# Substitutions in a minibinder against a putative NAD(P)H nitroreductase

The target, a putative NAD(P)H nitroreductase: MTTLDISRPTTDSQSPTAVKPATGDGPKASAALDVLLSRQSQWPLTEPGPADAELDLIFDAALRAPDHGNLRPWRFVTIRGDARGSLGDLLVDLASARSPDEPRSAHAHRRQKAFAAPLVIALGAAISAHPKVPEIEQLLAAGAAAMNMLNAIHALGYGGFWSTGPDSYEARLHDALGFAPNERLLGFIFVGTPKTPGQAPTRPARSAHVREWQPTQPAQN

The starting 67-residue binder: SDEGLTPEEKKLKEALTMAWVILEERKDWAVAYLKSHGVDLEIFLEYIKNRAPEELYQAFKEAAKRQ

Folding the sequences together gives this model.
């Protein structure tokens, strides 16, 4: 129920399960499905960020991600308030270091990225050598946690945006955020209140990304 | 620094710098941000003309034409 169903959008209500526009016959569309289908990245974001109890729910959702071997590789560092200024200064330093032929002042605008939301969450993955779980699966588990977070953020009425870029690969940022040597920074999730109505993005056609496998007949000699 | 700027000029500078940060991440979002803050797109175009890399400037210029 298994879902199939589940669950109805409409409904609603206090049931955790699982709607029917079409009644009585297929899996029901649900409020949870509406969240998944309507979520879009939104940035920049304003106050308020999530309250502490809401932030607990967001992290609890992240912890539900599938995770081969139960390695729990996801790592989260929250950055808010005045600490964002220190992050911003570091982002300017990193940009300046990548372009040593330019003055630091040419990159000063990048400080404002750290203030693009009231809450910034650095996402990491603790990578371990494991006989059965390769690194790619550990990274995928951290990515699944991030996706669960983004859906929970949206379900609570907040906006979210997962930003990556060259800063994510810099040892200096990694170390400043306190990540261990086996932990990889995977970018930042910005969280806050969306004030600018989002323009619905053009969605890709399913046919460009989904196909049914058609096994070929064995070649005959 | 912001020395000598009126409150309105400081607000405009903040909007322009945030829009530049947005443009580096998602070019189409910078237009929506500027409009929501009441900033004329031509003002931003002039602001980045000799500040941002040429390819980024041209990408914004094309995006602004579509609006």
């Amino acid at each position: 129920m298994t879902t199939l169903d589940i669950s109805r959008p409409t409904t609603d209500s206090q049931s955790p399960t699982a709607v029917k526009p079409a009644t009585g016959d297929g899996p029901k569309a649900s409020a949870a499905l509406d969240v998944l289908l309507s979520r879009q990245s939104q940035w920049p974001l304003t106050e308020p960020g999530p309250a502490d109890a809401e932030l607990d729910l967001i992290f609890d959702a992240a912890l539900r991600a599938p995770d081969h071997g139960n390695l729990r590789p996801w790592r989260f560092v929250t950055i808010r308030g005045d600490a964002r200024g220190s992050l911003g200064d570091l982002l300017v330093d990193l940009a300046s270091a990548r372009s040593p032929d330019e003055p630091r002042s040419a990159h000063a605008h990048r400080r404002q990225k750290a203030f693009a939301a009231p809450l910034v969450i650095a996402l990491g993955a603790a990578i371990s050598a494991h006989p059965k779980v390769p690194e790619i699966e550990q990274l995928l588990a951290a990515g699944a946690a991030a996706m669960n977070m983004l859906n929970a953020i949206h379900a609570l009425g907040y906006g979210g945006f997962w930003s990556t870029g060259p800063d994510s690969y810099e040892a200096r940022l990694h170390d400043a955020l306190g990540f261990a040597p086996n932990e990889r920074l995977l970018g930042f999730i910005f969280v806050g209140t969306p004030k600018t109505p989002g323009q619905a993005p053009t969605r890709p056609a399913r046919s460009a990304h989904v196909r049914e496998w058609q096994p070929t007949q064995p070649a005959q000699n | 620094s912001d020395e000598g700027l009126t409150p309105e000029e400081k607000k405009l500078k903040e909007a322009l710098t945030m829009a530049w940060v947005i443009l580096e991440e998602r070019k189409d979002w910078a237009v929506a941000y500027l409009k929501s803050h009441g900033v004329d797109l031509e003002i931003f175009l002039e602001y980045i003309k000799n500040r941002a890399p040429e390819e980024l400037y041209q990408a914004f210029k094309e995006a602004a034409k579509r609006q």

The site combines the target's nonpolar Trp43, Pro44 and Phe161 with a polar, partly basic helix bearing His109, Arg110, Gln112 and Lys113. The binder meets it with its first two helices. All structures and binding effects here are computed, not measured.

## Round 1: A32P and Y33I

In binder helix 2, Ala32 grazes target Thr196 and Tyr33 rests on target Pro44. All told, the variant is predicted to bind far more weakly and is dropped. It has no reliable bound position. Proline may disrupt the helix, but losing tyrosine could also matter.

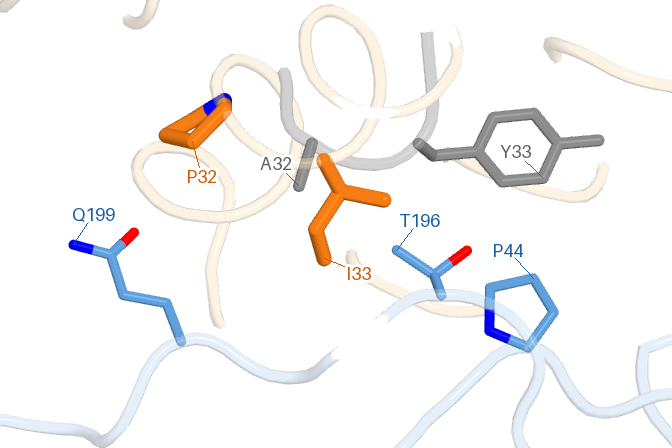
A32P and Y33I, overlaid on the earlier pose near target Pro44, Thr196 and Gln199, with old side chains gray, new ones orange and target residues blue. Each close-up shows one of several predicted models, with close polar atoms joined by dashes; the text goes by what most predictions agree on, which may be fewer bonds.

## Round 2: H37K

Binder His37, in helix 2, has no lasting target contact. Carrying H37K, the modelled complex appears more stable, and this variant becomes the running best. Lysine finds no steady partner either, so contacts do not explain the gain.

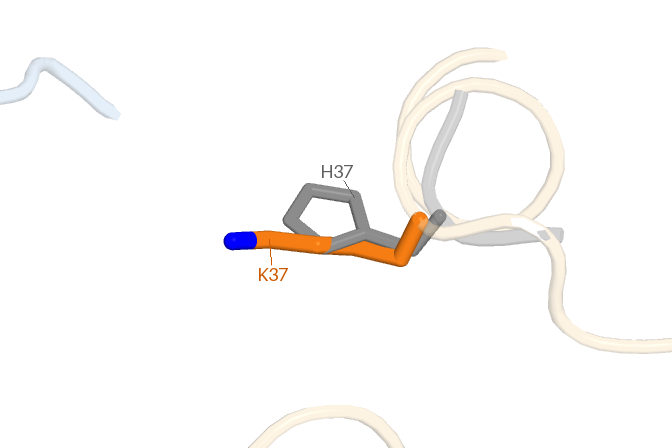
H37K, with no target residue near enough to draw.

## Round 3: T17D

Binder Thr17, in helix 1, lies against target His109. The variant's predicted affinity sinks far below the running best, so threonine stays. No convincing complex emerges, leaving the cause unclear.

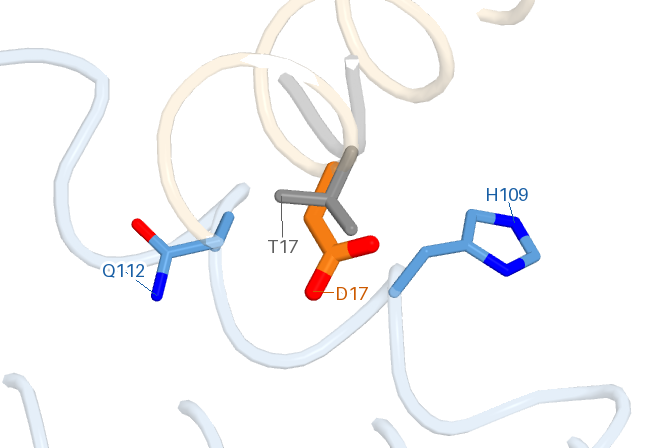
T17D beside target His109 and Gln112.

## Round 4: W29M and K37E

In binder helix 2, Trp29 touches target Ser41, Trp43 and Phe161, while Lys37 lacks a partner. The computed verdict is a gain, and both substitutions are kept.

Met29 retains Ser41 and Phe161, and Glu37 forms a salt bridge with target Lys195. Binder Glu25 adds packing against target Ser163 and a hydrogen bond to the target's Thr164 backbone. Charge pairing, the slimmer side chain at 29, or both may help.

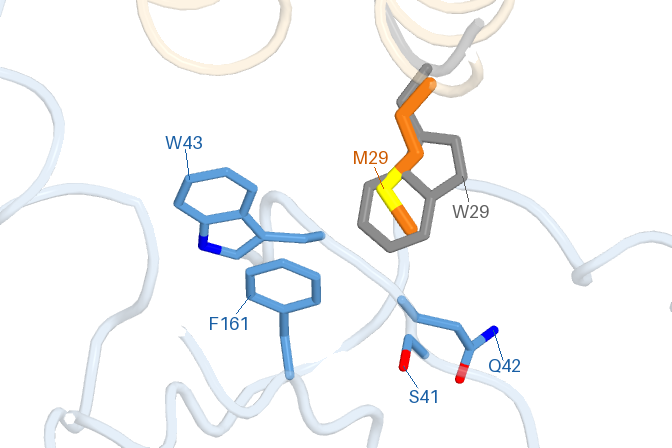
W29M among target Ser41, Gln42, Trp43 and Phe161.

## Round 5: M29Y

Binder Met29 meets target Ser41 and Phe161. Overall, M29Y is predicted to bind much more weakly, so methionine remains. Tyrosine keeps those partners, adds target Gln42 and Trp43, and hydrogen-bonds to the Ser41 backbone. Extra contacts need not mean a better fit: a rigid ring may sit awkwardly here.

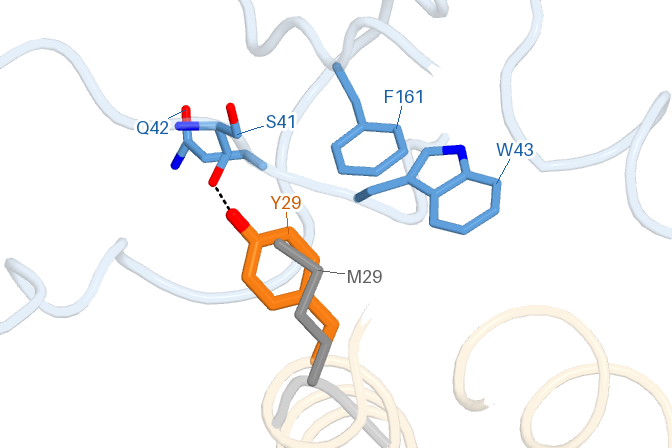
M29Y among target Ser41, Gln42, Trp43 and Phe161.

## Round 6: T17D

Binder Thr17 now touches target His109 and Gln112. With T17D, the modelled complex appears more stable than the running best, and the substitution is kept.

Aspartate holds the same partners, and binder Glu14 now reaches Gln112. This substitution fared badly in round 3, before W29M and K37E. Perhaps those changes settle the binder enough to accommodate an acid beside the basic target helix.

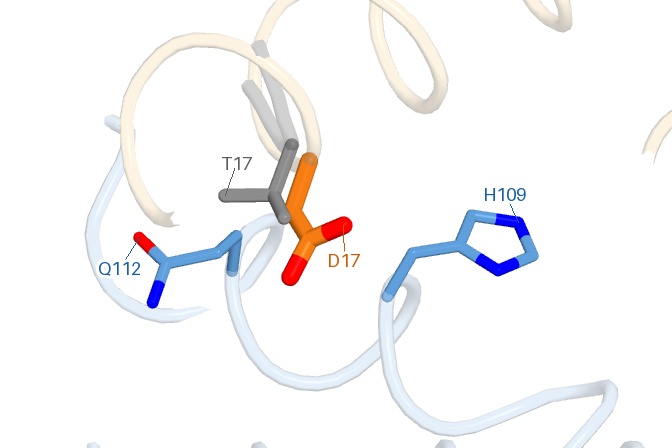
T17D beside target His109 and Gln112.

## Round 7: I22L

Binder Ile22, in helix 1, sits against target Trp43 and Pro44. Predicted affinity stays about level with the running best, which is retained. Leucine keeps both partners, while Trp43 gains contact with binder Met29 and loses binder Val21. Either nonpolar shape seems adequate.

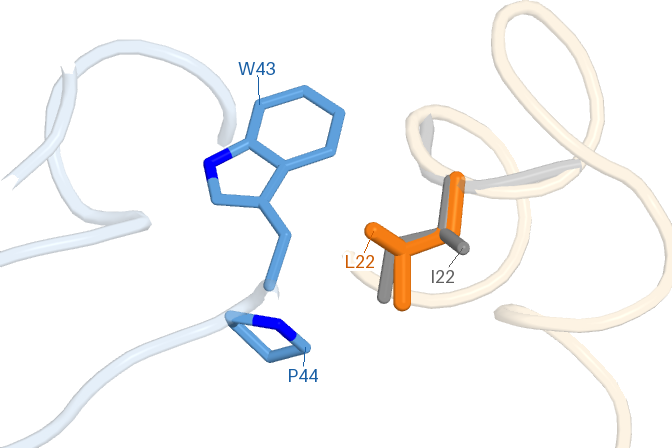
I22L against target Trp43 and Pro44.

## Round 8: E14K and R26K

Binder Glu14, in helix 1, touches target Gln112, and binder loop residue Arg26 touches target Phe161. The computed verdict is a large loss, and neither change is kept. Neither lysine holds a steady contact, though binder Met29 picks up target Trp43. Either lost contact could matter, as could added positive charge near the basic target helix.

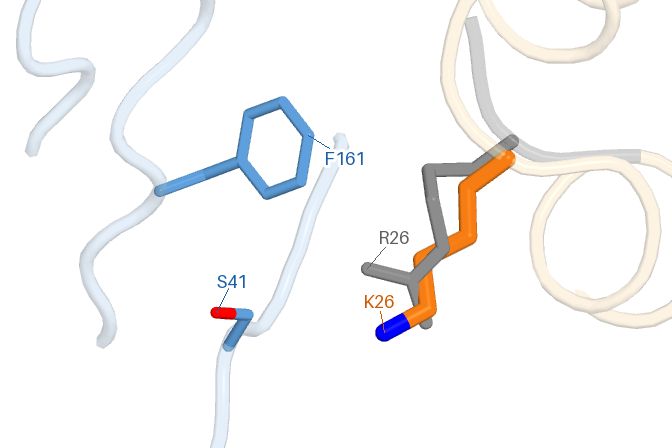
R26K near target Ser41 and Phe161.

## Round 9: W20S

Binder Trp20, in helix 1, leans on target His109. On balance, W20S is predicted to bind more weakly and is set aside. Serine only brushes His109. Binder Glu14 and Asp17 lose target Gln112, and binder Glu24 loses its His109 hydrogen bond, although binder Met29 gains target Trp43. The broad ring may steady this stretch of helix.

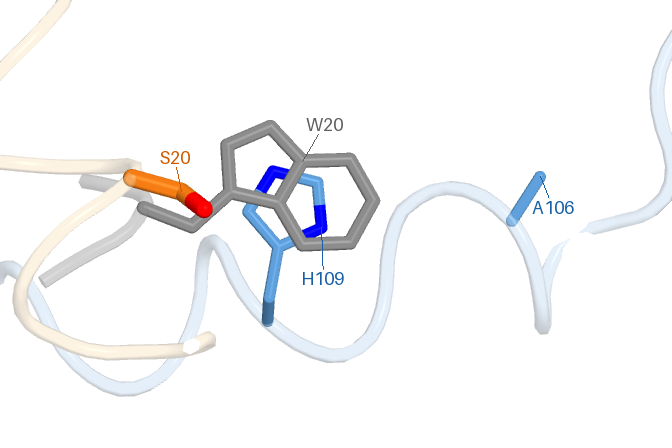
W20S near target Ala106 and His109.

## Round 10: M18S

Binder Met18, in helix 1, nestles among target Pro44, Gln112 and Ala116. Carrying M18S, the modelled complex appears far less stable, so methionine stays. Serine makes only a hydrogen bond to Gln112, and binder Met29 loses target Ser41. That bond probably cannot repay the lost nonpolar packing.

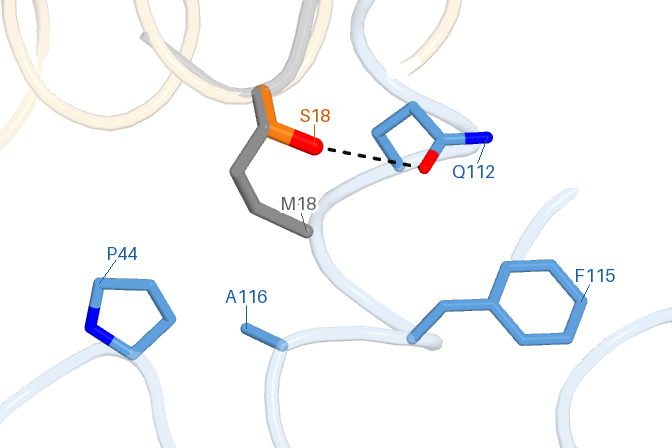
M18S among target Pro44, Gln112, Phe115 and Ala116.

## Round 11: M18N

Asparagine replaces binder Met18, which touches target Pro44, Gln112 and Ala116. Expected affinity falls far below the running best, and the variant is dropped. It cannot be placed reliably on the target. As with serine, a shorter polar side chain seems ill suited to this niche.

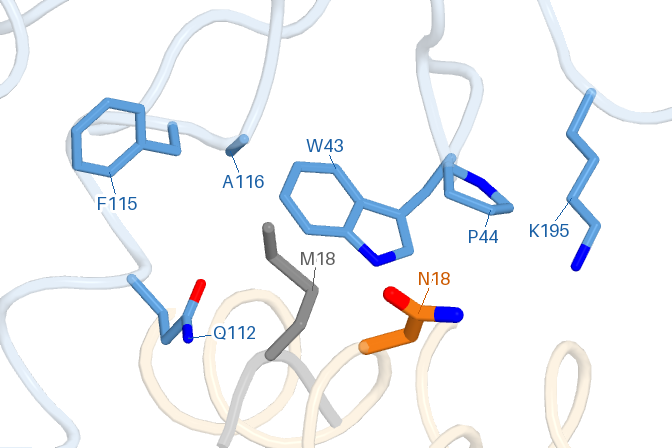
M18N with target residues including Pro44, Gln112 and Ala116.

## Round 12: E25W

Binder Glu25, in helix 1, touches target Trp43, forms a salt bridge with target Lys113 and hydrogen-bonds to target Ser163. The computed verdict is a heavy loss, so glutamate remains. No dependable binding arrangement appears, plausibly because tryptophan adds bulk and removes the charge pairing.

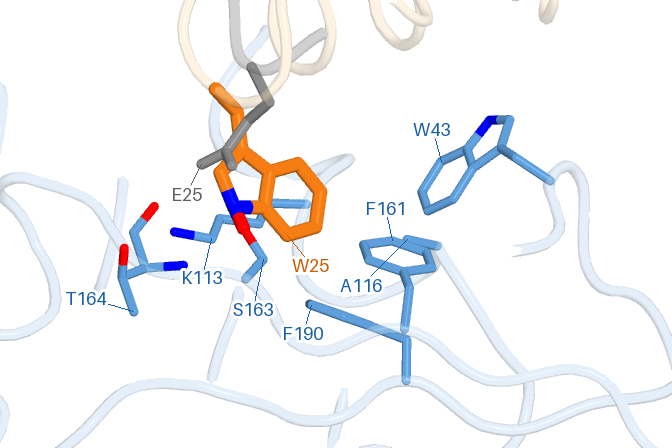
E25W with target residues including Trp43, Lys113 and Ser163.

## Round 13: V21D and M29I

Binder Val21, in helix 1, contacts target Trp43, His109 and Lys113, while binder Met29 meets target Ser41 and Phe161. All told, the variant is predicted to bind far more weakly and is discarded. Its placement is uncertain. Burying a charge at 21 may be costly, but the two effects cannot be separated here.

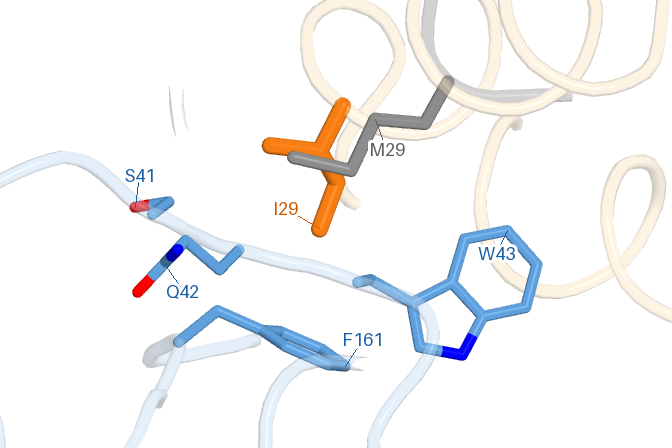
M29I among target Ser41, Gln42, Trp43 and Phe161.

## Round 14: K27A and M29L

In binder helix 2, Lys27 has no regular target partner, and Met29 touches target Ser41 and Phe161. With both substitutions, the modelled complex appears more stable, making this the running best.

Ala27 also lacks a partner, Leu29 touches only Phe161, and binder Glu24 loses its hydrogen bond to target His109. Contacts do not explain the gain, though alanine and leucine both suit helices.

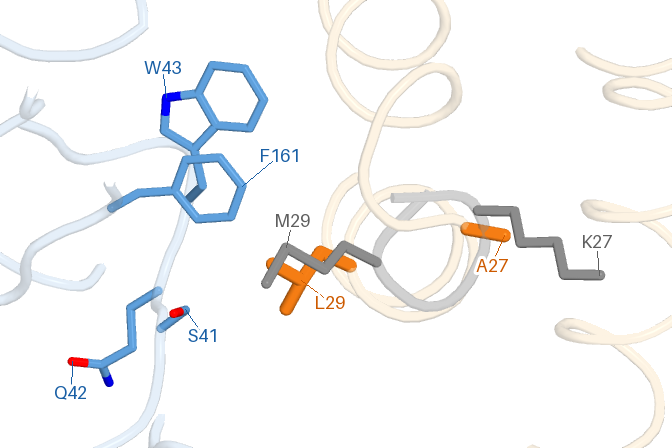
K27A and M29L, with target Ser41, Gln42, Trp43 and Phe161.

## Round 15: E25F and S36G

Binder Glu25 touches target Trp43 and Phe161 and bonds with target Lys113 and Ser163. Binder Ser36, in helix 2, skims target Lys195 and Thr196. Predicted affinity drops far below the running best, and both changes are rejected.

Phe25 retains only the aromatic partners, Gly36 has no steady contact, and binder Arg26 and Leu29 lose Phe161. The lost polar bonds may be responsible, consistent with E25W, though glycine could also loosen the helix.

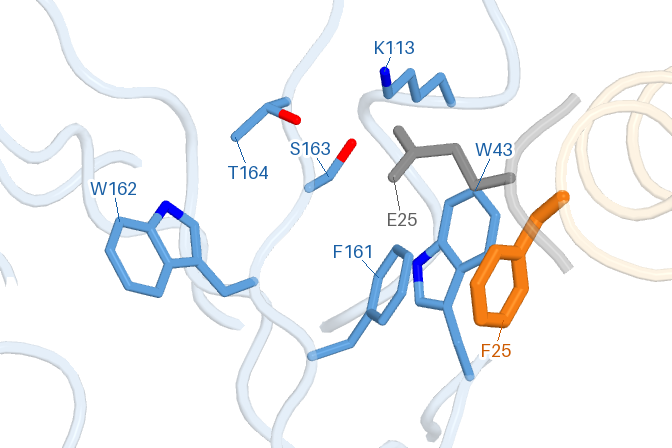
E25F with target residues including Trp43, Lys113, Phe161 and Ser163.

## Round 16: L29I

Binder Leu29 rests against target Phe161. The computed verdict is a loss, so leucine stays. Isoleucine keeps Phe161 and adds target Trp43, but its branch close to the backbone may suit this helical position less well.

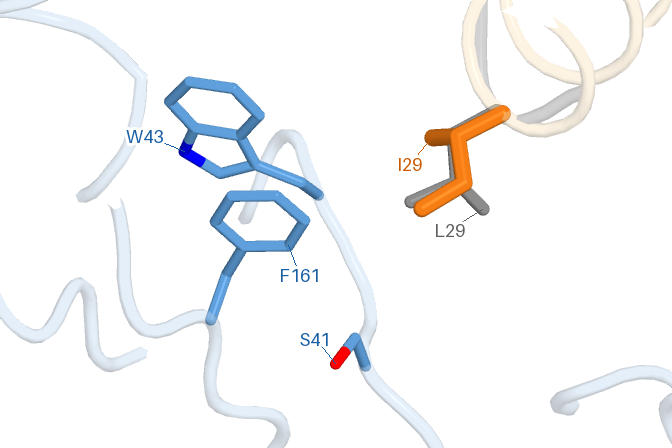
L29I near target Ser41, Trp43 and Phe161.

## The overall best design

The round 14 design carries T17D, K27A, W29L and H37E relative to the start and is predicted to bind far better than it.

Its sequence: SDEGLTPEEKKLKEALDMAWVILEERADLAVAYLKSEGVDLEIFLEYIKNRAPEELYQAFKEAAKRQ

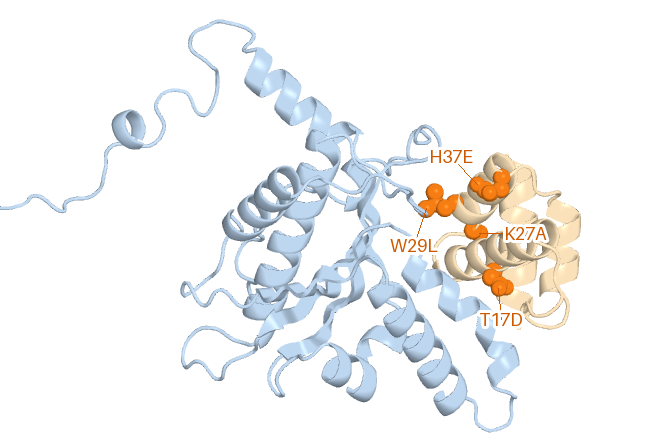
The final complex, with the target pale blue, the binder pale orange and side chains differing from the start as orange spheres.

## What this target wants

The predictions favor a nonpolar core on binder helix 1: Met18 among target Pro44, Gln112 and Ala116, Val21 and either isoleucine or leucine at 22 near target Trp43, and Trp20 against target His109. Beyond it, binder Arg26 and Leu29 meet target Phe161, and binder Tyr33 covers Pro44. Positions 14, 21, 26 and 33 change only in paired substitutions, so their individual importance is uncertain.

Around that core, the predictions favor acids. Binder Glu25 pairs with target Lys113 and Ser163, binder Glu24 with target Arg110, and binder Glu37 with target Lys195, although the last two are not tested alone. Binder Glu14 and Asp17 lie against Gln112, with Asp17 helping only after the changes at 29 and 37.

They disfavor short polar residues at binder positions 18 and 20, aromatic rings at 25, and tyrosine or isoleucine at 29. Paired substitutions also suggest caution with aspartate at 21, lysine at 14 or 26, and proline or glycine in helix 2.